Side-chain changes in a nanobody designed against a dephospho-CoA kinase

The target is the GTP-dependent dephospho-CoA kinase from Vulcanisaeta, possibly a single domain of it.

Target sequence: MYVLVSKWARSMMAWPLGIAISKEAPDSIIRVRSEYGNSFLITVGDVVTMNTIRYWRVPDLAFMDLKTRRTIGMGGVETVGFDRVINIVNKPATLSIEVINAVRDAMRDAVNGIHVLIQVDGEEDLLAIPAVLLAPRGSLVLYGLYTGYLIAIPITDEYKLAMLKLFSMMKPANA

Starting nanobody, numbered sequentially along the chain: QVQLQESGGGLVQPGGSLRLSCAASGTIVSETILGWYRQAPGKERELVASIIFDDTILYAESVEGRFTISRDNVKNTLYLQMNSLKPEDTAMYYCRDILYGSWGQGTQVTVSS

Every structure and binding outcome described here is a computational prediction, not a measurement.

Trial 1 changes the binder's Phe53 to Val and Leu58 to Phe in CDR2, and Tyr100 to Leu in CDR3. Predicted affinity is essentially unchanged, so the starting design remains the incumbent, the best design so far. Phe53 lies against target Ile100, Arg104 and Leu134, whereas the smaller Val only grazes Leu134. Phe58 keeps contact with target Lys160 and Leu161 and adds Asp157. Leu100 still meets target Ile97 but loses a backbone hydrogen bond with target Tyr2. Elsewhere, binder Glu31 gains a backbone hydrogen bond with Arg104, and binder Leu99 leaves target Phe167. Gains and losses may cancel.

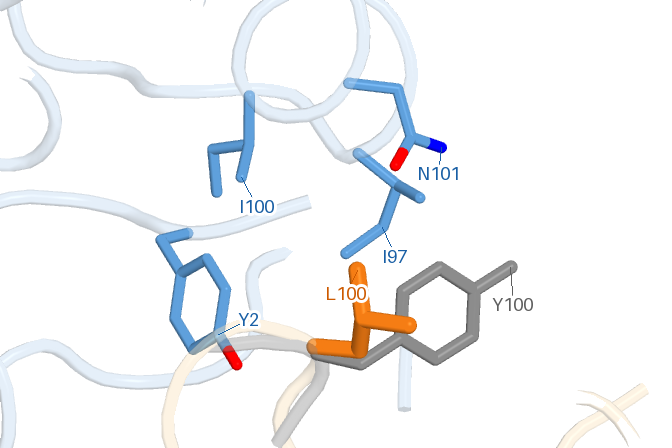
Tyr100 to Leu near target Tyr2, Ile97, Ile100 and Asn101, with the old side chain gray, the new one orange and target residues blue. Throughout, dashed lines are the polar contacts of just the one model drawn; the discussion ignores those that don't recur across predictions.

Trial 2 changes Ile57 to Lys in CDR2 and Gly101 to Asp in CDR3. The predicted effect is neutral, and neither is kept. Position 57 gives up its backbone hydrogen bond with target Arg137 and only brushes target Leu161. Where glycine scarcely reaches target Pro172, Asp101 rests against it and target Tyr2, forming a backbone hydrogen bond with the latter.

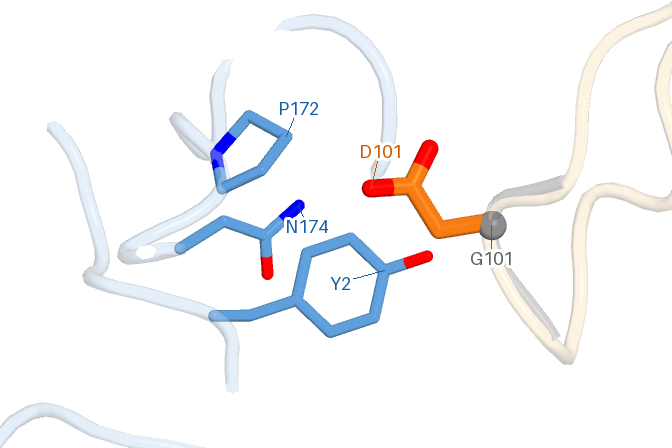
Gly101 to Asp near target Tyr2, Pro172 and Asn174.

Trial 3 changes Leu58 to Trp in CDR2, and the variant ranks lower. Leucine fits against Lys160 and Leu161 on a target helix. The variant cannot be placed reliably, so its contacts are unknown, but the double ring may be too bulky for a site that accepts Phe in trial 1.

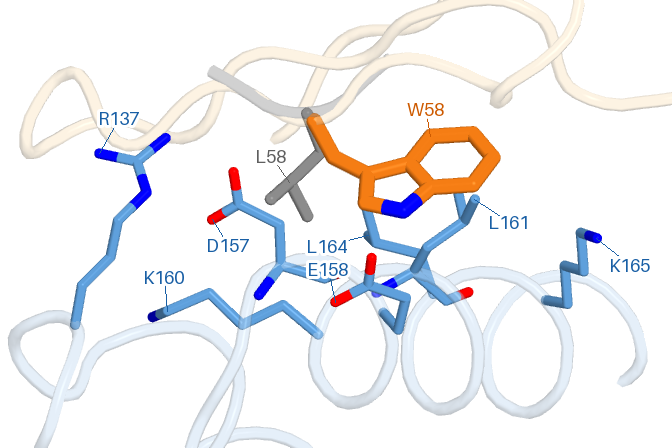
Leu58 to Trp, overlaid on the earlier pose near target Asp157, Lys160, Leu161 and Leu164.

Trial 4 combines Ile33 to Leu in CDR1 with Phe53 to Arg and Asp54 to His in CDR2. Predicted affinity is much lower. In the incumbent, Ile33 touches target Phe167 and Asp54 forms a salt bridge with target Arg108. No dependable pose emerges. Removing that acid while placing a positive charge near target Arg104 is plausibly costly, although the changes cannot be separated.

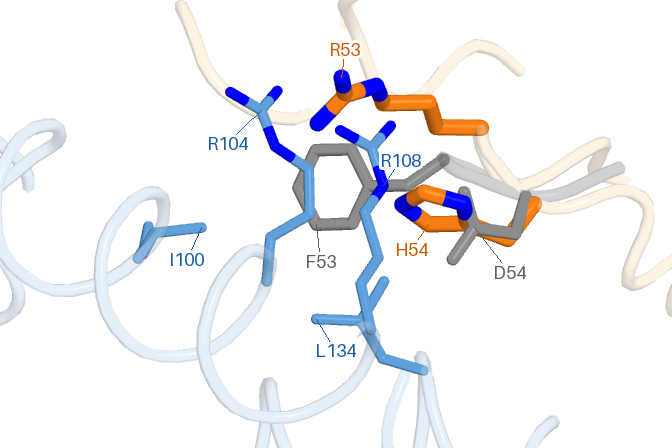
Phe53 to Arg and Asp54 to His, overlaid on the earlier pose near target Ile100, Arg104, Arg108 and Leu134.

Trial 5 changes Glu31 to Leu in CDR1 and Ile98 to Phe in CDR3. The pair is computed to be unfavorable. Glu31 lies at the fringe of target Arg104, while Ile98 nestles against target Leu164 and Phe167. With the new pose uncertain, either the lost charge or crowding by the ring could be responsible.

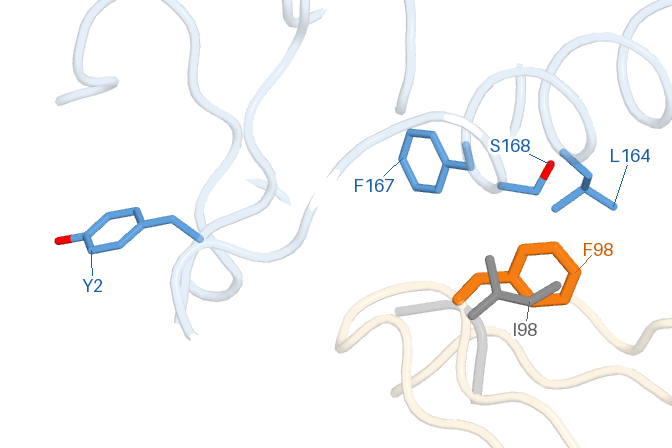
Ile98 to Phe near target Tyr2, Leu164, Phe167 and Ser168.

Trial 6 changes Ile33 to Asn in CDR1, which is predicted to destabilize the complex severely. An aliphatic side chain beside target Phe167 gives way to a polar amide, and the binding mode becomes unclear. The amide would probably shed water there without finding hydrogen-bond partners.

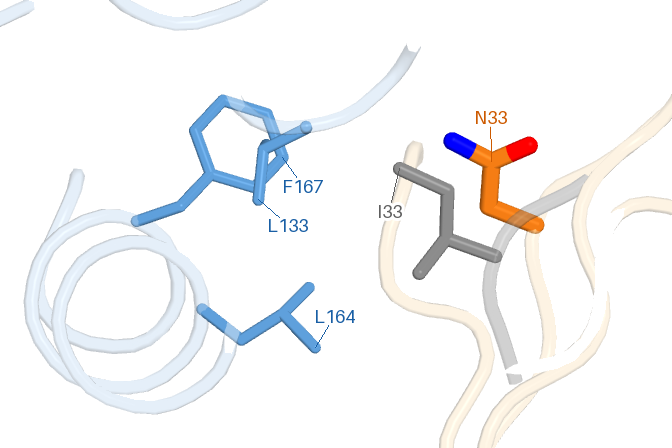
Ile33 to Asn near target Leu133, Leu164 and Phe167.

Trial 7 changes Ile57 to Lys and Leu58 to Asp, both in CDR2. The design ranks far lower. The original residues engage target Arg137 and the Lys160 and Leu161 patch, respectively, while the variant has no trustworthy pose. Since Lys57 is tolerated in trial 2, suspicion falls on the carboxylate replacing a hydrophobic contact.

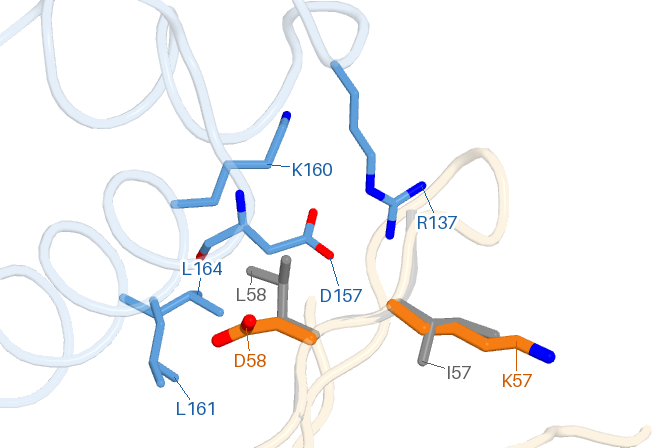
Leu58 to Asp and Ile57 to Lys, overlaid on the earlier pose near target Arg137, Asp157, Lys160 and Leu161.

Trial 8 changes Glu31 to Gln in CDR1 and Leu99 to Lys in CDR3. The predicted effect is strongly negative. Leu99 sits among target Tyr2, Ile100 and Phe167, with a backbone hydrogen bond to Tyr2. The new contacts are unresolved, but lysine would bring a charge into this nonpolar cluster. Neutralizing Glu31 near target Arg104 may also contribute.

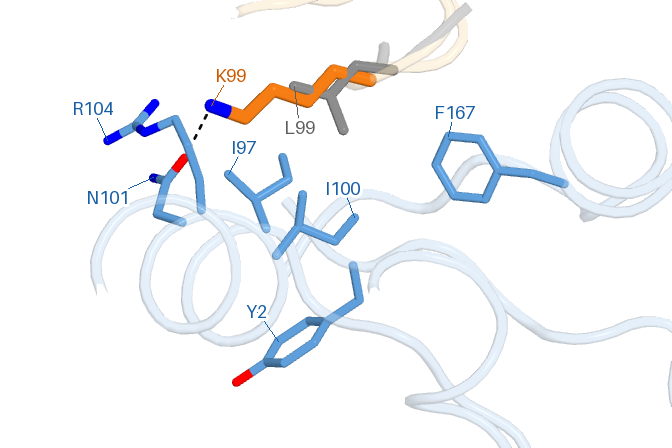
Leu99 to Lys near target Tyr2, Ile97, Ile100 and Phe167.

Trial 9 changes Leu58 to Trp in CDR2 and Leu99 to Phe in CDR3, and predicted affinity is lower. Aromatic rings replace the leucines that meet target Leu161 and Phe167, respectively, and no convincing pose results. Trp58 alone is already computed to be unfavorable, so little can be concluded about Phe99.

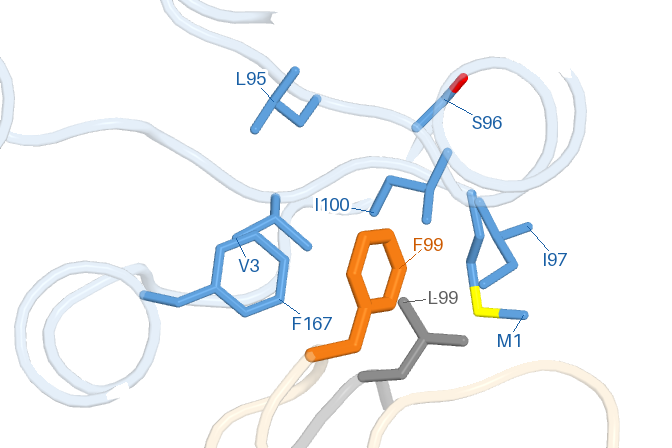
Leu99 to Phe near target Val3, Ile97, Ile100 and Phe167.

Trial 10 changes Phe53 to Glu in CDR2. This is predicted to destabilize the complex, and the variant's placement is uncertain. An acid might seem suited to target Arg104, but the ring it replaces also covers target Ile100 and Leu134. Given that Val is tolerated in trial 1, nonpolar character may matter more here than size.

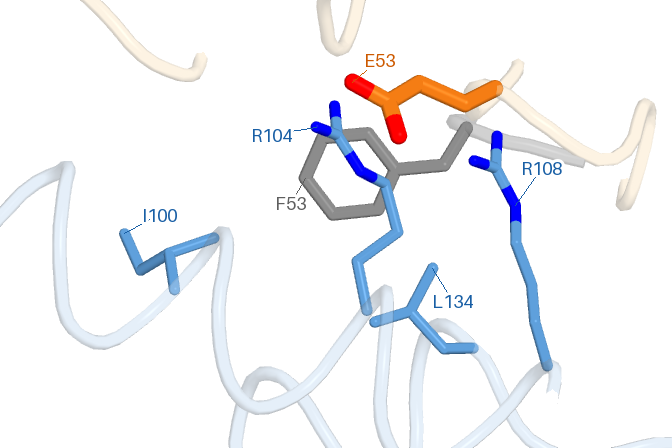
Phe53 to Glu, overlaid on the earlier pose near target Ile100, Arg104, Arg108 and Leu134.

Trial 11 combines Ile52 to Glu in CDR2 with Leu99 to His and Tyr100 to Asp in CDR3. The set is computed to be highly unfavorable. Ile52 ordinarily contacts target Leu133 and Leu164, Leu99 the cluster around Phe167, and Tyr100 target Ile97. The model settles on no clear arrangement, probably because so much nonpolar surface turns polar, but no single change can be blamed.

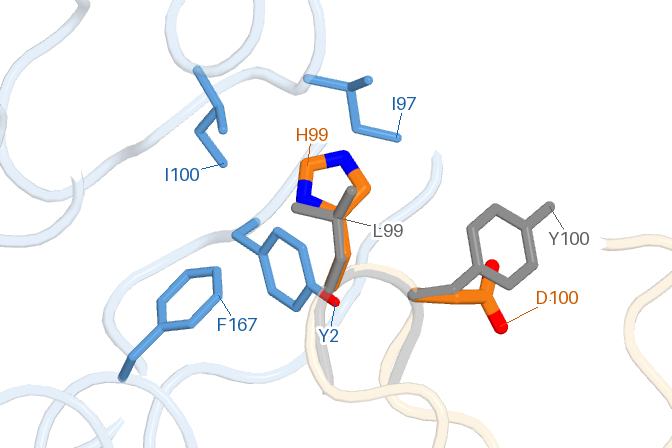
Leu99 to His and Tyr100 to Asp, overlaid on the earlier pose near target Tyr2, Ile97, Ile100 and Phe167.

Trial 12 changes Leu58 to Arg in CDR2, and the variant ranks much lower. No reliable pose shows what replaces leucine's contacts with target Lys160 and Leu161. Target Asp157 is nearby, but any attraction to it apparently fails to offset placing a charged group on this patch.

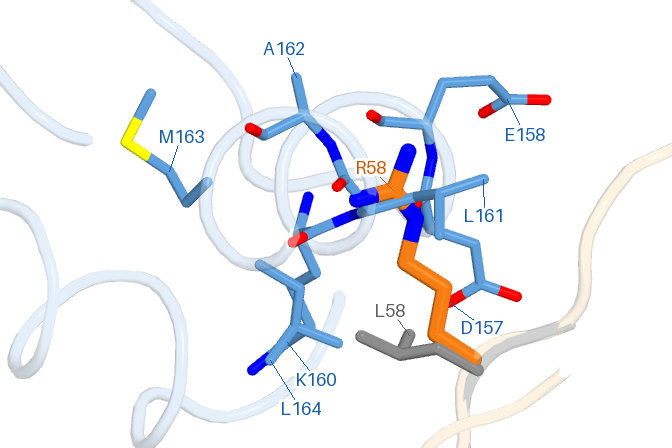
Leu58 to Arg, overlaid on the earlier pose near target Asp157, Glu158, Lys160 and Leu161.

Trial 13 changes Ile33 to Ala in CDR1. Predicted affinity is about the same, and the incumbent stays. Alanine makes no lasting contact with the target, but binder Arg96 now meets target Phe167. Binder Leu99 shifts from Phe167 to Leu134, and binder Asp54 gains a hydrogen bond to the backbone of target Arg137. The Ile33 contact thus appears dispensable, suggesting that Asn in trial 6 suffers from its polarity.

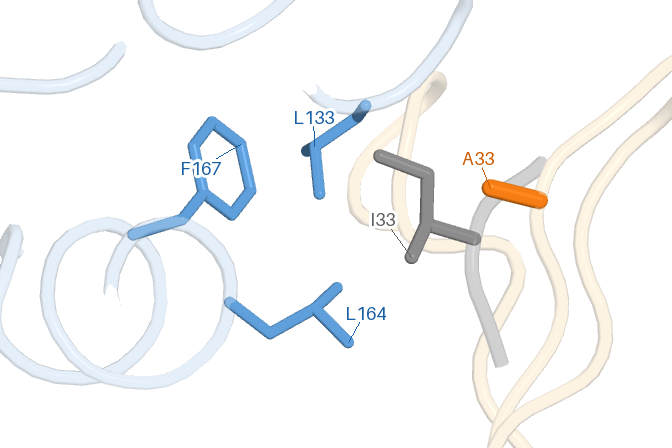
Ile33 to Ala near target Leu133, Leu164 and Phe167.

Trial 14 changes Leu58 to Asp in CDR2, on its own. The predicted effect is sharply negative, enough to account for trial 7 without Lys57. The pose is again undetermined. A short carboxylate is unlikely to cover target Leu161 as leucine does, and it may be repelled by target Asp157.

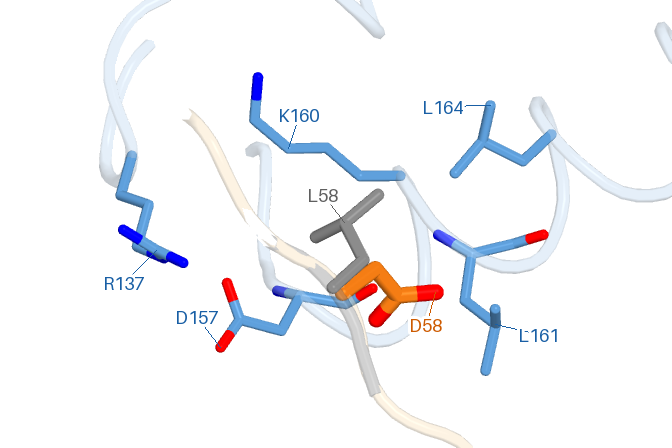
Leu58 to Asp, overlaid on the earlier pose near target Asp157, Lys160, Leu161 and Leu164.

Trial 15 changes Ile57 to Arg in CDR2 and Tyr100 to Arg in CDR3. The design ranks higher and becomes the incumbent, carrying both changes forward. Arg57 loses the backbone hydrogen bond with target Arg137 and only skims that residue. Arg100 trades tyrosine's packing against target Ile97 and backbone hydrogen bond with Tyr2 for glancing contact with Tyr2, Ile97 and Pro172. These sparser contacts do not explain the gain.

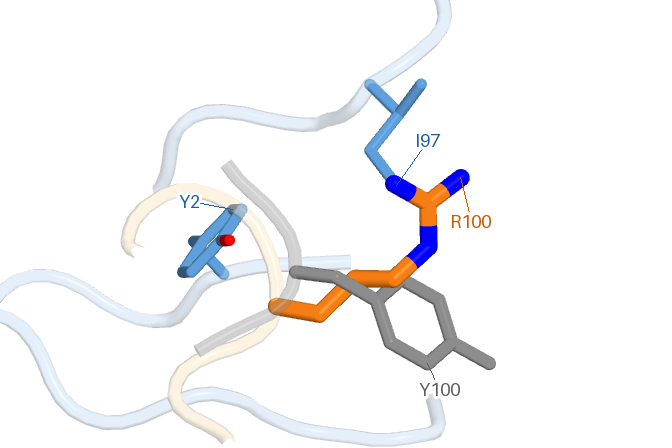
Tyr100 to Arg near target Tyr2 and Ile97.

Trial 16 changes Leu58 to Lys in CDR2. Predicted affinity is far lower. In the current incumbent, this leucine lies among target Asp157, Lys160, Leu161 and Leu164, whereas the variant cannot be positioned with confidence. Together with Asp and Arg, the result suggests that this site rejects charge of either sign.

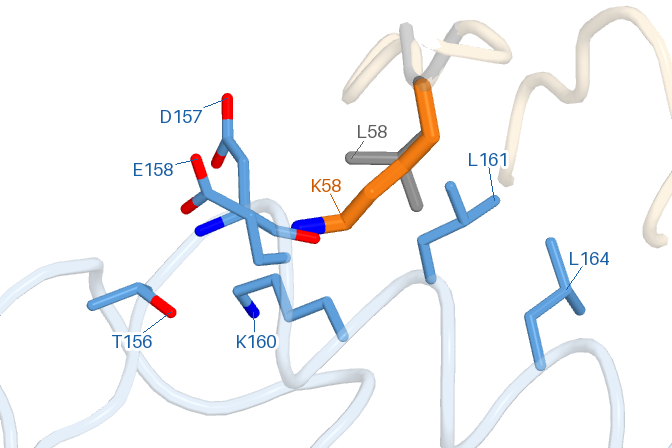
Leu58 to Lys, overlaid on the earlier pose near target Asp157, Lys160, Leu161 and Leu164.

Trial 17 changes Ile28 to Thr in CDR1, with Arg100 to Tyr and Gly101 to Asp in CDR3. The combination is computed to be favorable and becomes the incumbent, retaining Arg57. Neither residue at position 28 holds contact with the target. The restored Tyr100 settles against target Ile97, and Asp101 against Pro172, firming up previously marginal contacts. Closer CDR3 packing is a plausible cause, though no change is isolated.

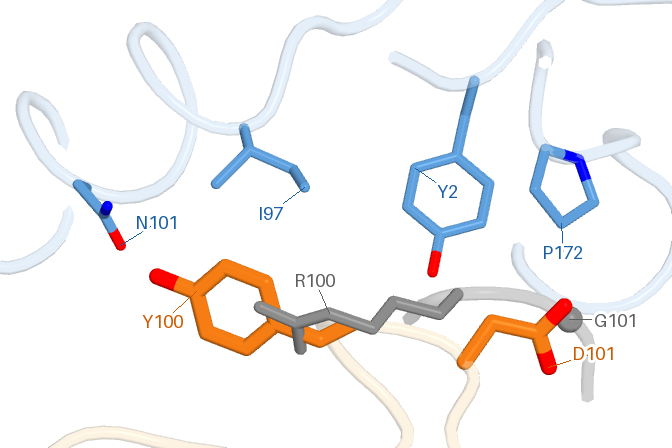
Arg100 to Tyr and Gly101 to Asp near target Tyr2, Ile97, Asn101 and Pro172.

Trial 18 changes Asp54 to Glu in CDR2. It is predicted to stabilize the complex and is kept. Asp54 has no persistent target contact in the incumbent, whereas Glu54 forms salt bridges with target Arg104 and Arg108. The extra methylene probably brings the carboxylate within reach of these arginines, which lie a helical turn apart. Binder Arg57 also gains a backbone hydrogen bond with target Arg137.

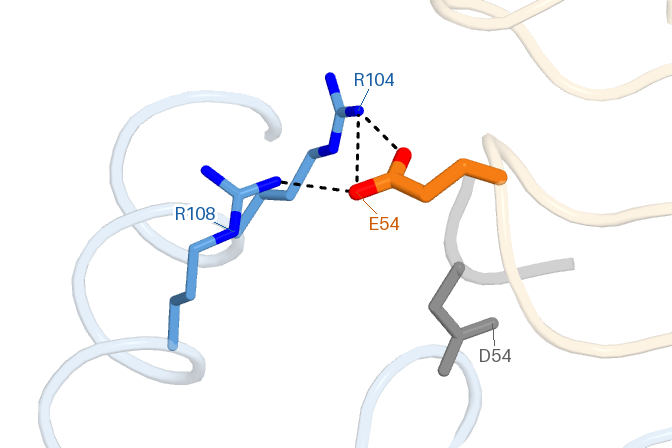
Asp54 to Glu, with the old binder overlaid on the new pose, near target Arg104 and Arg108.

The best design overall is that of trial 18, which carries Ile28 to Thr, Asp54 to Glu, Ile57 to Arg and Gly101 to Asp. Its predicted affinity is much higher than that of the start, with moderate confidence in the modelled interface.

Final sequence: QVQLQESGGGLVQPGGSLRLSCAASGTTVSETILGWYRQAPGKERELVASIIFEDTRLYAESVEGRFTISRDNVKNTLYLQMNSLKPEDTAMYYCRDILYDSWGQGTQVTVSS

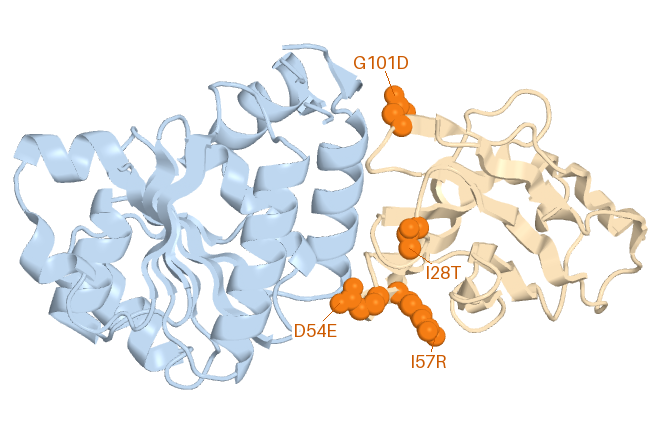
The final complex, with the target pale blue, the binder pale orange and side chains that differ from the start as orange spheres.

For this target, the predictions favor a nonpolar core with acids facing the arginines at its edge. Binder position 58 suits a medium-sized hydrophobic residue such as Leu against target Lys160 and Leu161, and position 53 a nonpolar one such as Phe against Ile100 and Leu134. Binder Ile98 and Leu99 cover target Leu164, Phe167 and Ile97, with binder Tyr100 and Asp101 extending the contact over Ile97 and Pro172. The best-supported gain is Glu at binder position 54, reaching target Arg104 and Arg108, while binder Glu31 also pairs with Arg104. Position 57 contributes a backbone hydrogen bond and appears to tolerate varied side chains. The predictions disfavor charge or Trp at 58, Glu at 53 and Asn at 33. Polar replacements at 52 and 99 and Phe at 98 also look unfavorable, although these are tested only alongside other changes.